# Side-chain changes in a nanobody against a DUF1476 protein

The target was a DUF1476 domain-containing protein from Polymorphobacter. Its site was a largely helical surface where aromatic residues lay among charged ones, bordered by loops.

Target sequence: MTTFDEREAGFEAKFTHDADVEFRIVARANKLLGTWAAGKLGMTPEASEDYARTVVHAEFEKAGHQGVFDKIFSDLAVRGIGISAADVRAAMDATQAEARHQIMDVA

Starting nanobody: DVQLQESGGGLVQAGGSLRLSCAASGSTSDVLVYGWWRQAPGKEREFVARISSRGSTYLADSVKGRFTISIDSAENTLALQMNRLKPEDTAVYYCFAGDDRLYWGQGTQVTVSS

All structures and binding effects here were computed, and none was measured. Numbering runs sequentially along each chain, without an antibody scheme. Each step changed binder residues in the current lead, initially the starting nanobody.

## Step 1: Arg54Glu + Leu102His

Arg54 in CDR2 lay against the target's Glu61, and Leu102 in CDR3 against its Ala19, Asp20 and Phe23. If tested, the pair should come out far behind the lead. No reliable pose emerged. Charge repulsion at Glu61 or a polar ring beside Phe23 could have been responsible.

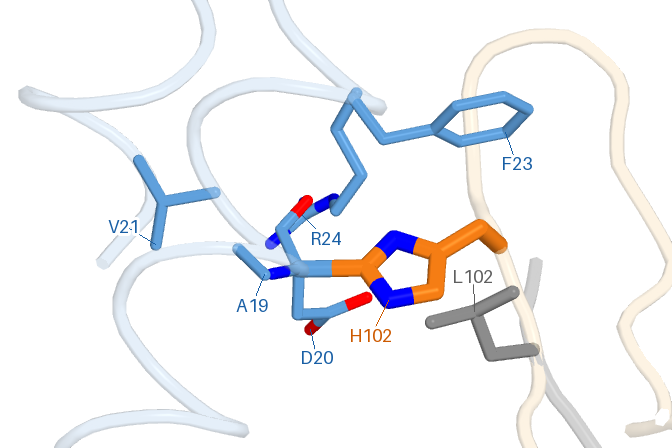
Leu102His near target Ala19, Asp20 and Phe23, with the old side chain gray, the new one orange and target residues blue. Here and below, any dashes link polar atoms that lie close in one sampled model; the text goes by what most predictions agree on, which may be fewer bonds.

## Step 2: Arg50Met

Arg50 in CDR2 formed a salt bridge with target Glu12, hydrogen-bonded to the backbone of Phe60 and Lys62, and rested on Phe60. This change greatly weakened the predicted interaction. The binder had no dependable placement, probably because methionine could supply neither the charge nor the hydrogen bonds.

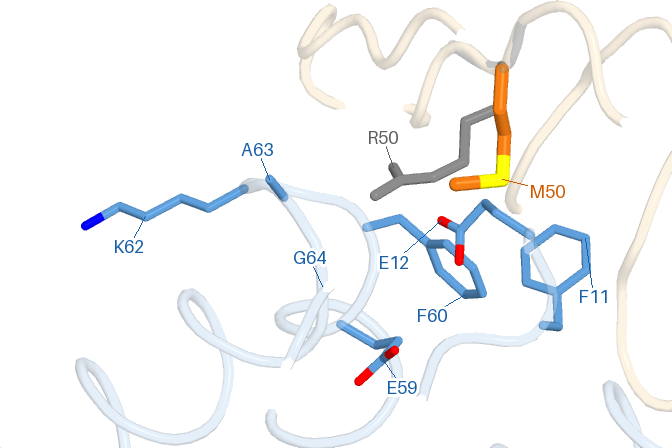
Arg50Met overlaid on the lead's pose, near target Glu12, Phe60 and Lys62.

## Step 3: Arg54Lys + Tyr58Asn

In CDR2, Arg54 touched target Glu61, while Tyr58 covered Glu12 and Ala63. Predicted engagement fell sharply, and the pose became uncertain. Lysine preserved the charge, so the loss of arginine's shape or tyrosine's broad ring may have mattered.

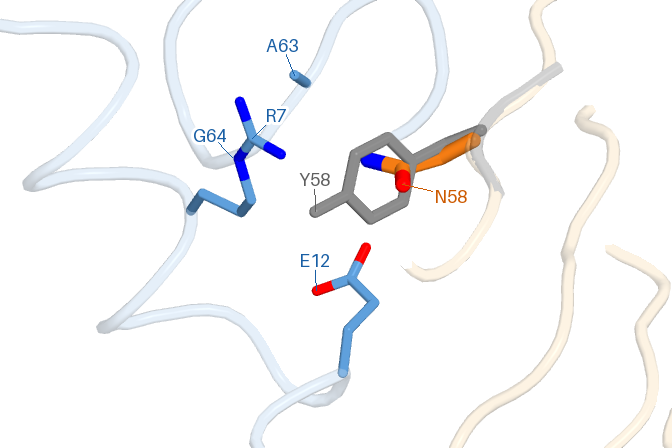
Tyr58Asn overlaid on the lead's pose, near target Glu12 and Ala63.

## Step 4: Ser53Pro + Arg101Met

Ser53 in CDR2 grazed target His57, and Arg101 in CDR3 brushed Phe23 and Arg24. With both changes, the modelled binder badly underperformed the lead and found no convincing pose. Such light contacts explained little, though proline might have distorted CDR2.

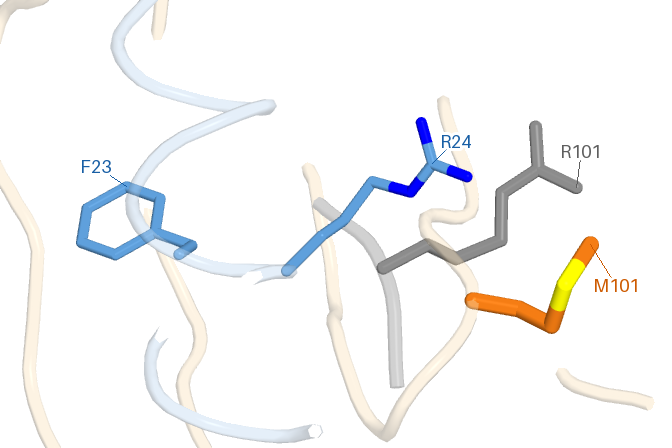
Arg101Met beside target Phe23 and Arg24.

## Step 5: Gly98Ser + Asp100Asn

Both CDR3 residues skimmed target Phe23, and Asp100 also approached Arg24. In a test, this variant would be expected to trail far behind. Its placement was unresolved. The loop may have needed glycine's flexibility, but neither change was tried alone.

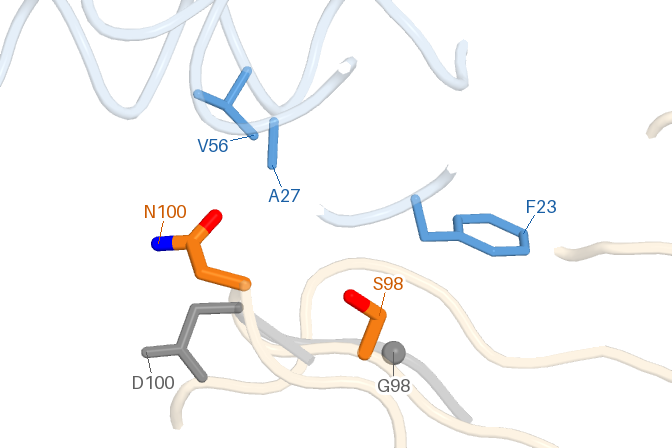
Gly98Ser + Asp100Asn near target Phe23, Ala27 and Val56.

## Step 6: Leu32Trp + Gly98Phe

Leu32 in CDR1 sat against target His57 and Phe60, while Gly98 hardly reached Phe23. The main finding was a much weaker predicted interaction, without a trustworthy pose. Two large rings may have crowded the site, particularly where glycine had taken so little room.

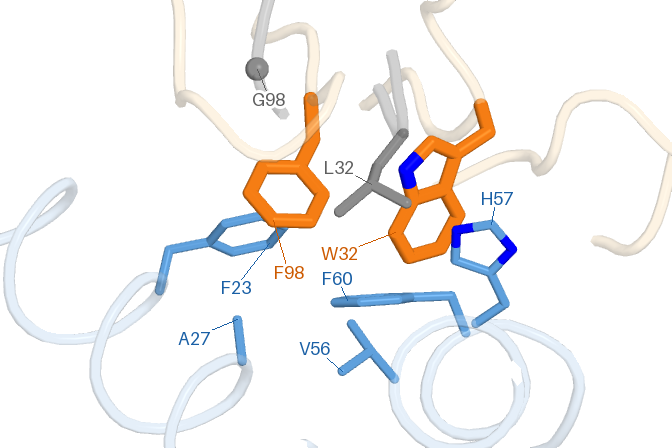
Leu32Trp + Gly98Phe near target Phe23, His57 and Phe60.

## Step 7: Asp99Phe

Asp99 in CDR3 made only glancing contact with target Phe23. The computed effect on engagement was a steep drop, and no clear pose remained. The contacts offered no explanation, although a bulky aromatic ring may have disturbed the loop.

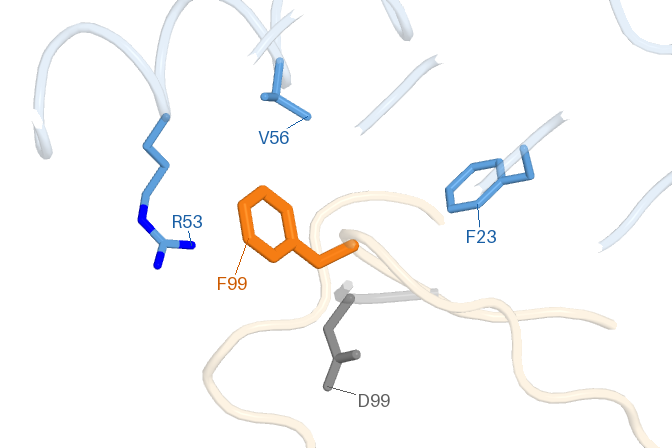
Asp99Phe near target Phe23, Arg53 and Val56.

## Step 8: Asp30Ser + Leu32Ile

In CDR1, Asp30 had no persistent partner, and Leu32 leaned on target His57 and Phe60. With this pair, the binder was predicted to outperform the lead, and it became the new one. Ser30 stayed clear of the target and Ile32 kept both partners. The gain might have come from removing a charge or subtly improving the fit.

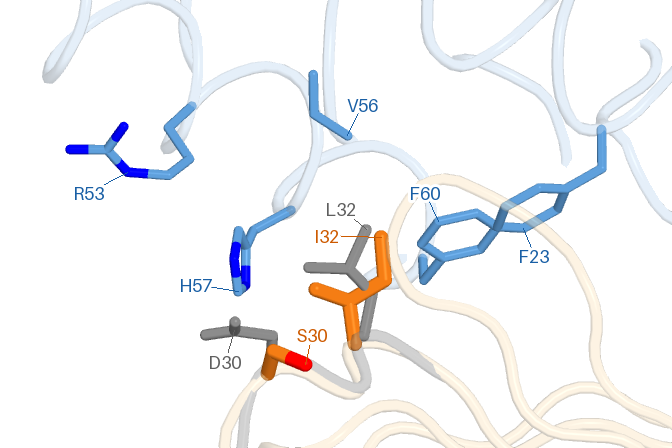
Asp30Ser + Leu32Ile near target His57 and Phe60.

## Step 9: Ser52Leu + Arg101Leu

Ser52 in CDR2 nestled against target Phe60 and hydrogen-bonded to Glu61, while Arg101 grazed Phe23. If tested, the pair should fall well short of the lead. No credible pose was found. Leucine at 52 removed the hydroxyl and added bulk, either plausibly costly, but the change at 101 could also have contributed.

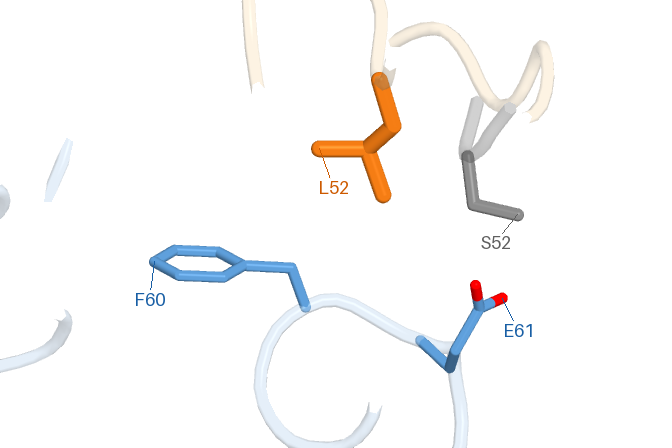
Ser52Leu beside target Phe60 and Glu61.

## Step 10: Arg101Gln

Arg101 had only a faint contact with target Phe23. This change alone severely weakened the predicted interaction and left the pose undetermined. That contact could hardly explain it, but arginine's charge or length may have supported CDR3. Losing it might also have hurt in steps 4 and 9.

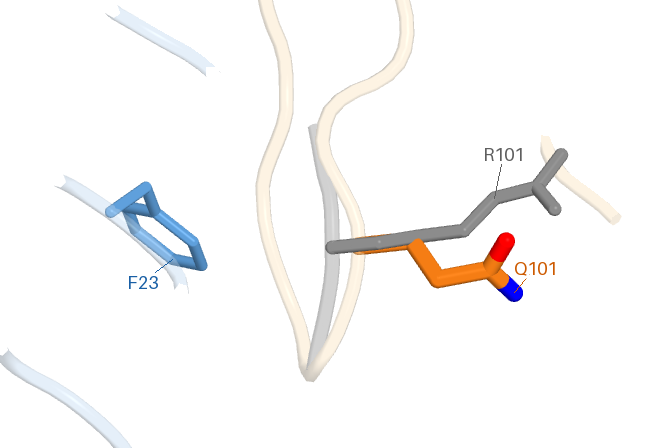
Arg101Gln overlaid on the lead's pose, near target Phe23.

## Step 11: Ser52Glu + Asp100Glu

Ser52 contacted target Phe60 and bonded to Glu61, while Asp100 lightly touched Phe23 and Arg24. Modelled engagement was greatly reduced, with no settled pose. Glu52 would have put a larger, negative side chain beside Glu61, a likely cause that the pairing left unconfirmed.

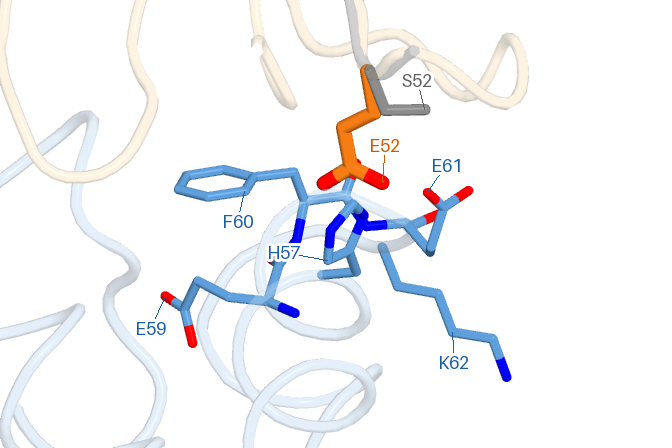
Ser52Glu overlaid on the lead's pose, near target Phe60 and Glu61.

## Step 12: Arg50Ala

Arg50 still linked target Glu12 to the backbone of Phe60 and Lys62. With alanine there, the binder was predicted to do far worse and lacked a reliable pose. Since both long and short neutral replacements had fared poorly, arginine's charged, hydrogen-bonding tip was probably the important part.

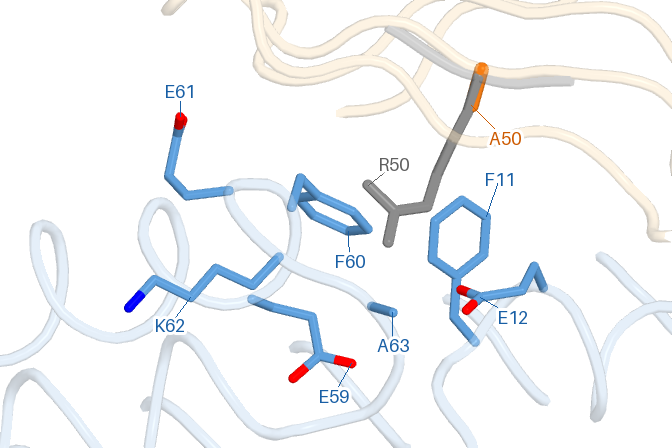
Arg50Ala overlaid on the lead's pose, near target Glu12, Phe60 and Lys62.

## Step 13: Ile32Glu + Arg54His

Ile32 rested on target His57 and Phe60, and Arg54 on Glu61. This variant would be expected to test far behind the lead. Its position on the target was unclear. It probably suffered from placing a carboxylate against aromatic rings, losing a positive charge beside Glu61, or both.

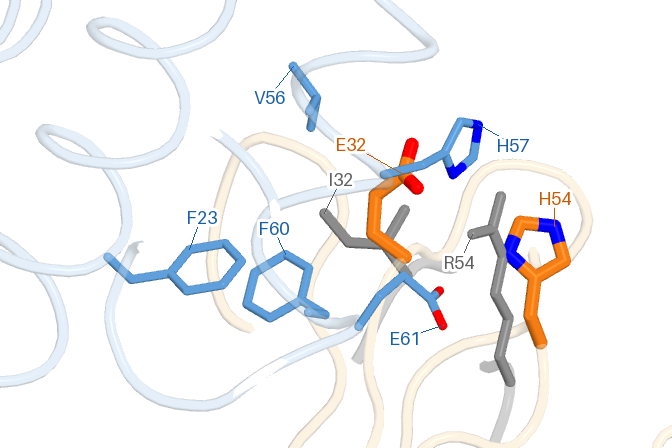
Ile32Glu + Arg54His near target His57, Phe60 and Glu61.

## Step 14: Asp99Ser

Asp99 sat at the fringe of target Phe23. The change strengthened the predicted interaction and was carried forward. Ser99 touched Phe23 just as lightly, so no new contact explained the gain. Shedding a negative charge without adding phenylalanine's bulk may have suited the loop.

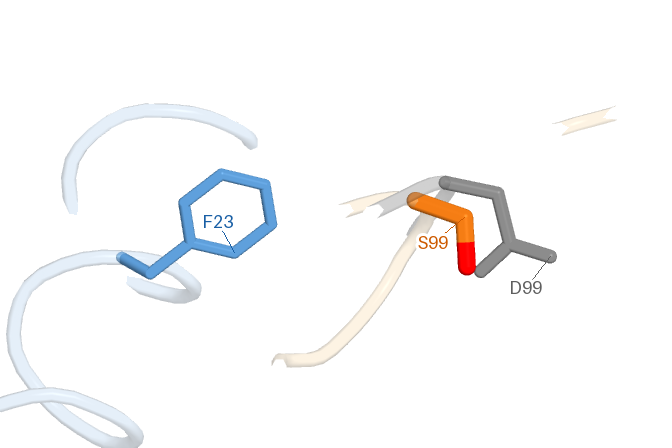
Asp99Ser beside target Phe23.

## Step 15: Ser56Asp + Leu102Ile

Ser56 in CDR2 touched and hydrogen-bonded to target Glu61, while Leu102 covered Ala19, Asp20 and Phe23. Predicted engagement dropped far below the lead's. Asp56 sat close to the like-charged Glu61, and the binder's Ser52 also lost its bond to that residue. Ile102 traded Ala19 for Phe11. Repulsion seemed the likelier cause, though it was not isolated.

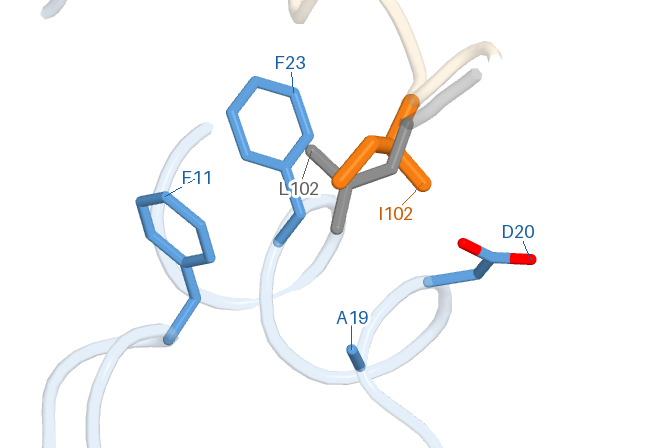
Leu102Ile among target Phe11, Ala19, Asp20 and Phe23.

## Step 16: Ser99Ile

Ser99 only skimmed target Phe23. With isoleucine in place, the modelled binder roughly matched the lead, which was retained. Ile99 remained peripheral, though the binder's Arg101 settled against target Arg24. Position 99 apparently accepted neutral, nonaromatic side chains, polar or not.

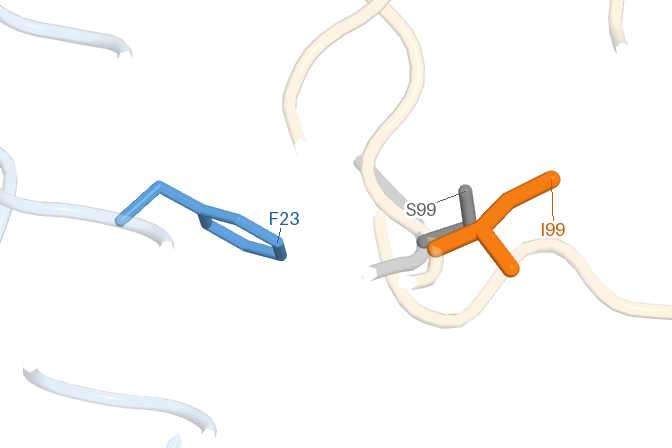
Ser99Ile beside target Phe23.

## Step 17: Tyr58Lys + Arg101Lys

Tyr58 lay on target Ala63, and Arg101 brushed Phe23 and Arg24. If tested, the pair should come out behind the lead. Lys101 rested on Arg24, but Lys58 scarcely reached Glu12. The binder's Arg50 lost its hydrogen bond to the Lys62 backbone, and Ser56 its bond to Glu61, suggesting that tyrosine had helped seat CDR2.

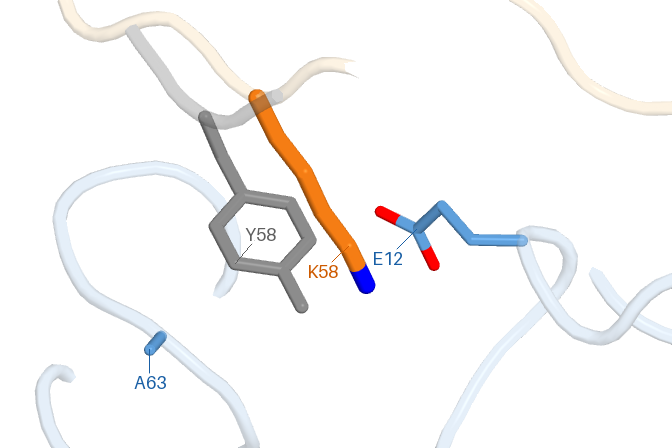
Tyr58Lys near target Glu12 and Ala63.

## Step 18: Ile32Phe + Asp100Trp

Ile32 now contacted target Phe23, His57 and Phe60, while Asp100 grazed Phe23 and Arg24. The pair strengthened the predicted interaction and became the lead. Phe32 lay against Val56, His57 and Phe60, and Trp100 reached Ala27, Lys31 and Val56. The binder's Ser53 gained a hydrogen bond to His57 and Arg101 settled on Arg24, while Tyr58 left Ala63. The rings probably covered more nonpolar surface, but neither could be credited separately.

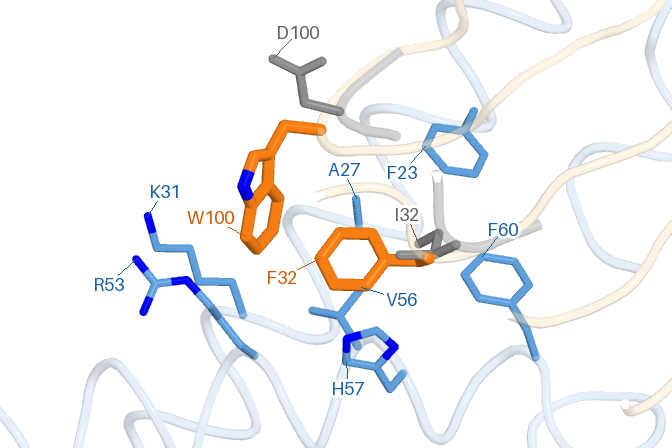
Ile32Phe + Asp100Trp near target Ala27, Lys31, Val56, His57 and Phe60.

## The resulting design

The best design came from step 18 and differed from the start by Asp30Ser + Leu32Phe + Asp99Ser + Asp100Trp. It was predicted to bind far better than the start, with moderate confidence in its interface.

Final sequence: DVQLQESGGGLVQAGGSLRLSCAASGSTSSVFVYGWWRQAPGKEREFVARISSRGSTYLADSVKGRFTISIDSAENTLALQMNRLKPEDTAVYYCFAGSWRLYWGQGTQVTVSS

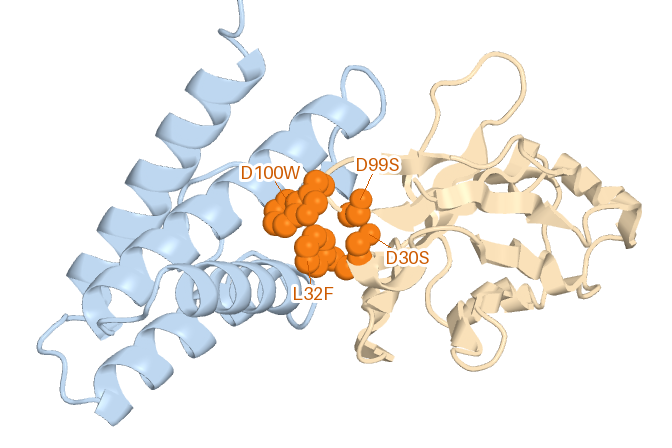
The final complex, with the target pale blue, the binder pale orange and side chains differing from the start as orange spheres.

## What this target wants from a binder

The predictions favored a polar CDR2 anchor: Arg50 joining target Glu12 to the Phe60 backbone, and small hydroxyl-bearing Ser52 and Ser56 bonding to Glu61. They also favored keeping Arg54 and Tyr58, although these were changed only in pairs.

Beside that anchor, the models favored nonpolar coverage, with Phe32 on target Val56, His57 and Phe60, Trp100 on Ala27, Lys31 and Val56, and Leu102 on Ala19 and Phe23. The binder's unchanged Val33, Trp37, Phe47, Phe96 and Trp104 completed the interface.

In CDR3, the predictions favored serine or isoleucine at 99 and arginine at 101, despite their modest contacts. They argued against neutral replacements for Arg50, phenylalanine at 99 and glutamine at 101. More tentatively, they discouraged replacing Gly98, or placing acidic side chains at 32 or near the target's Glu61.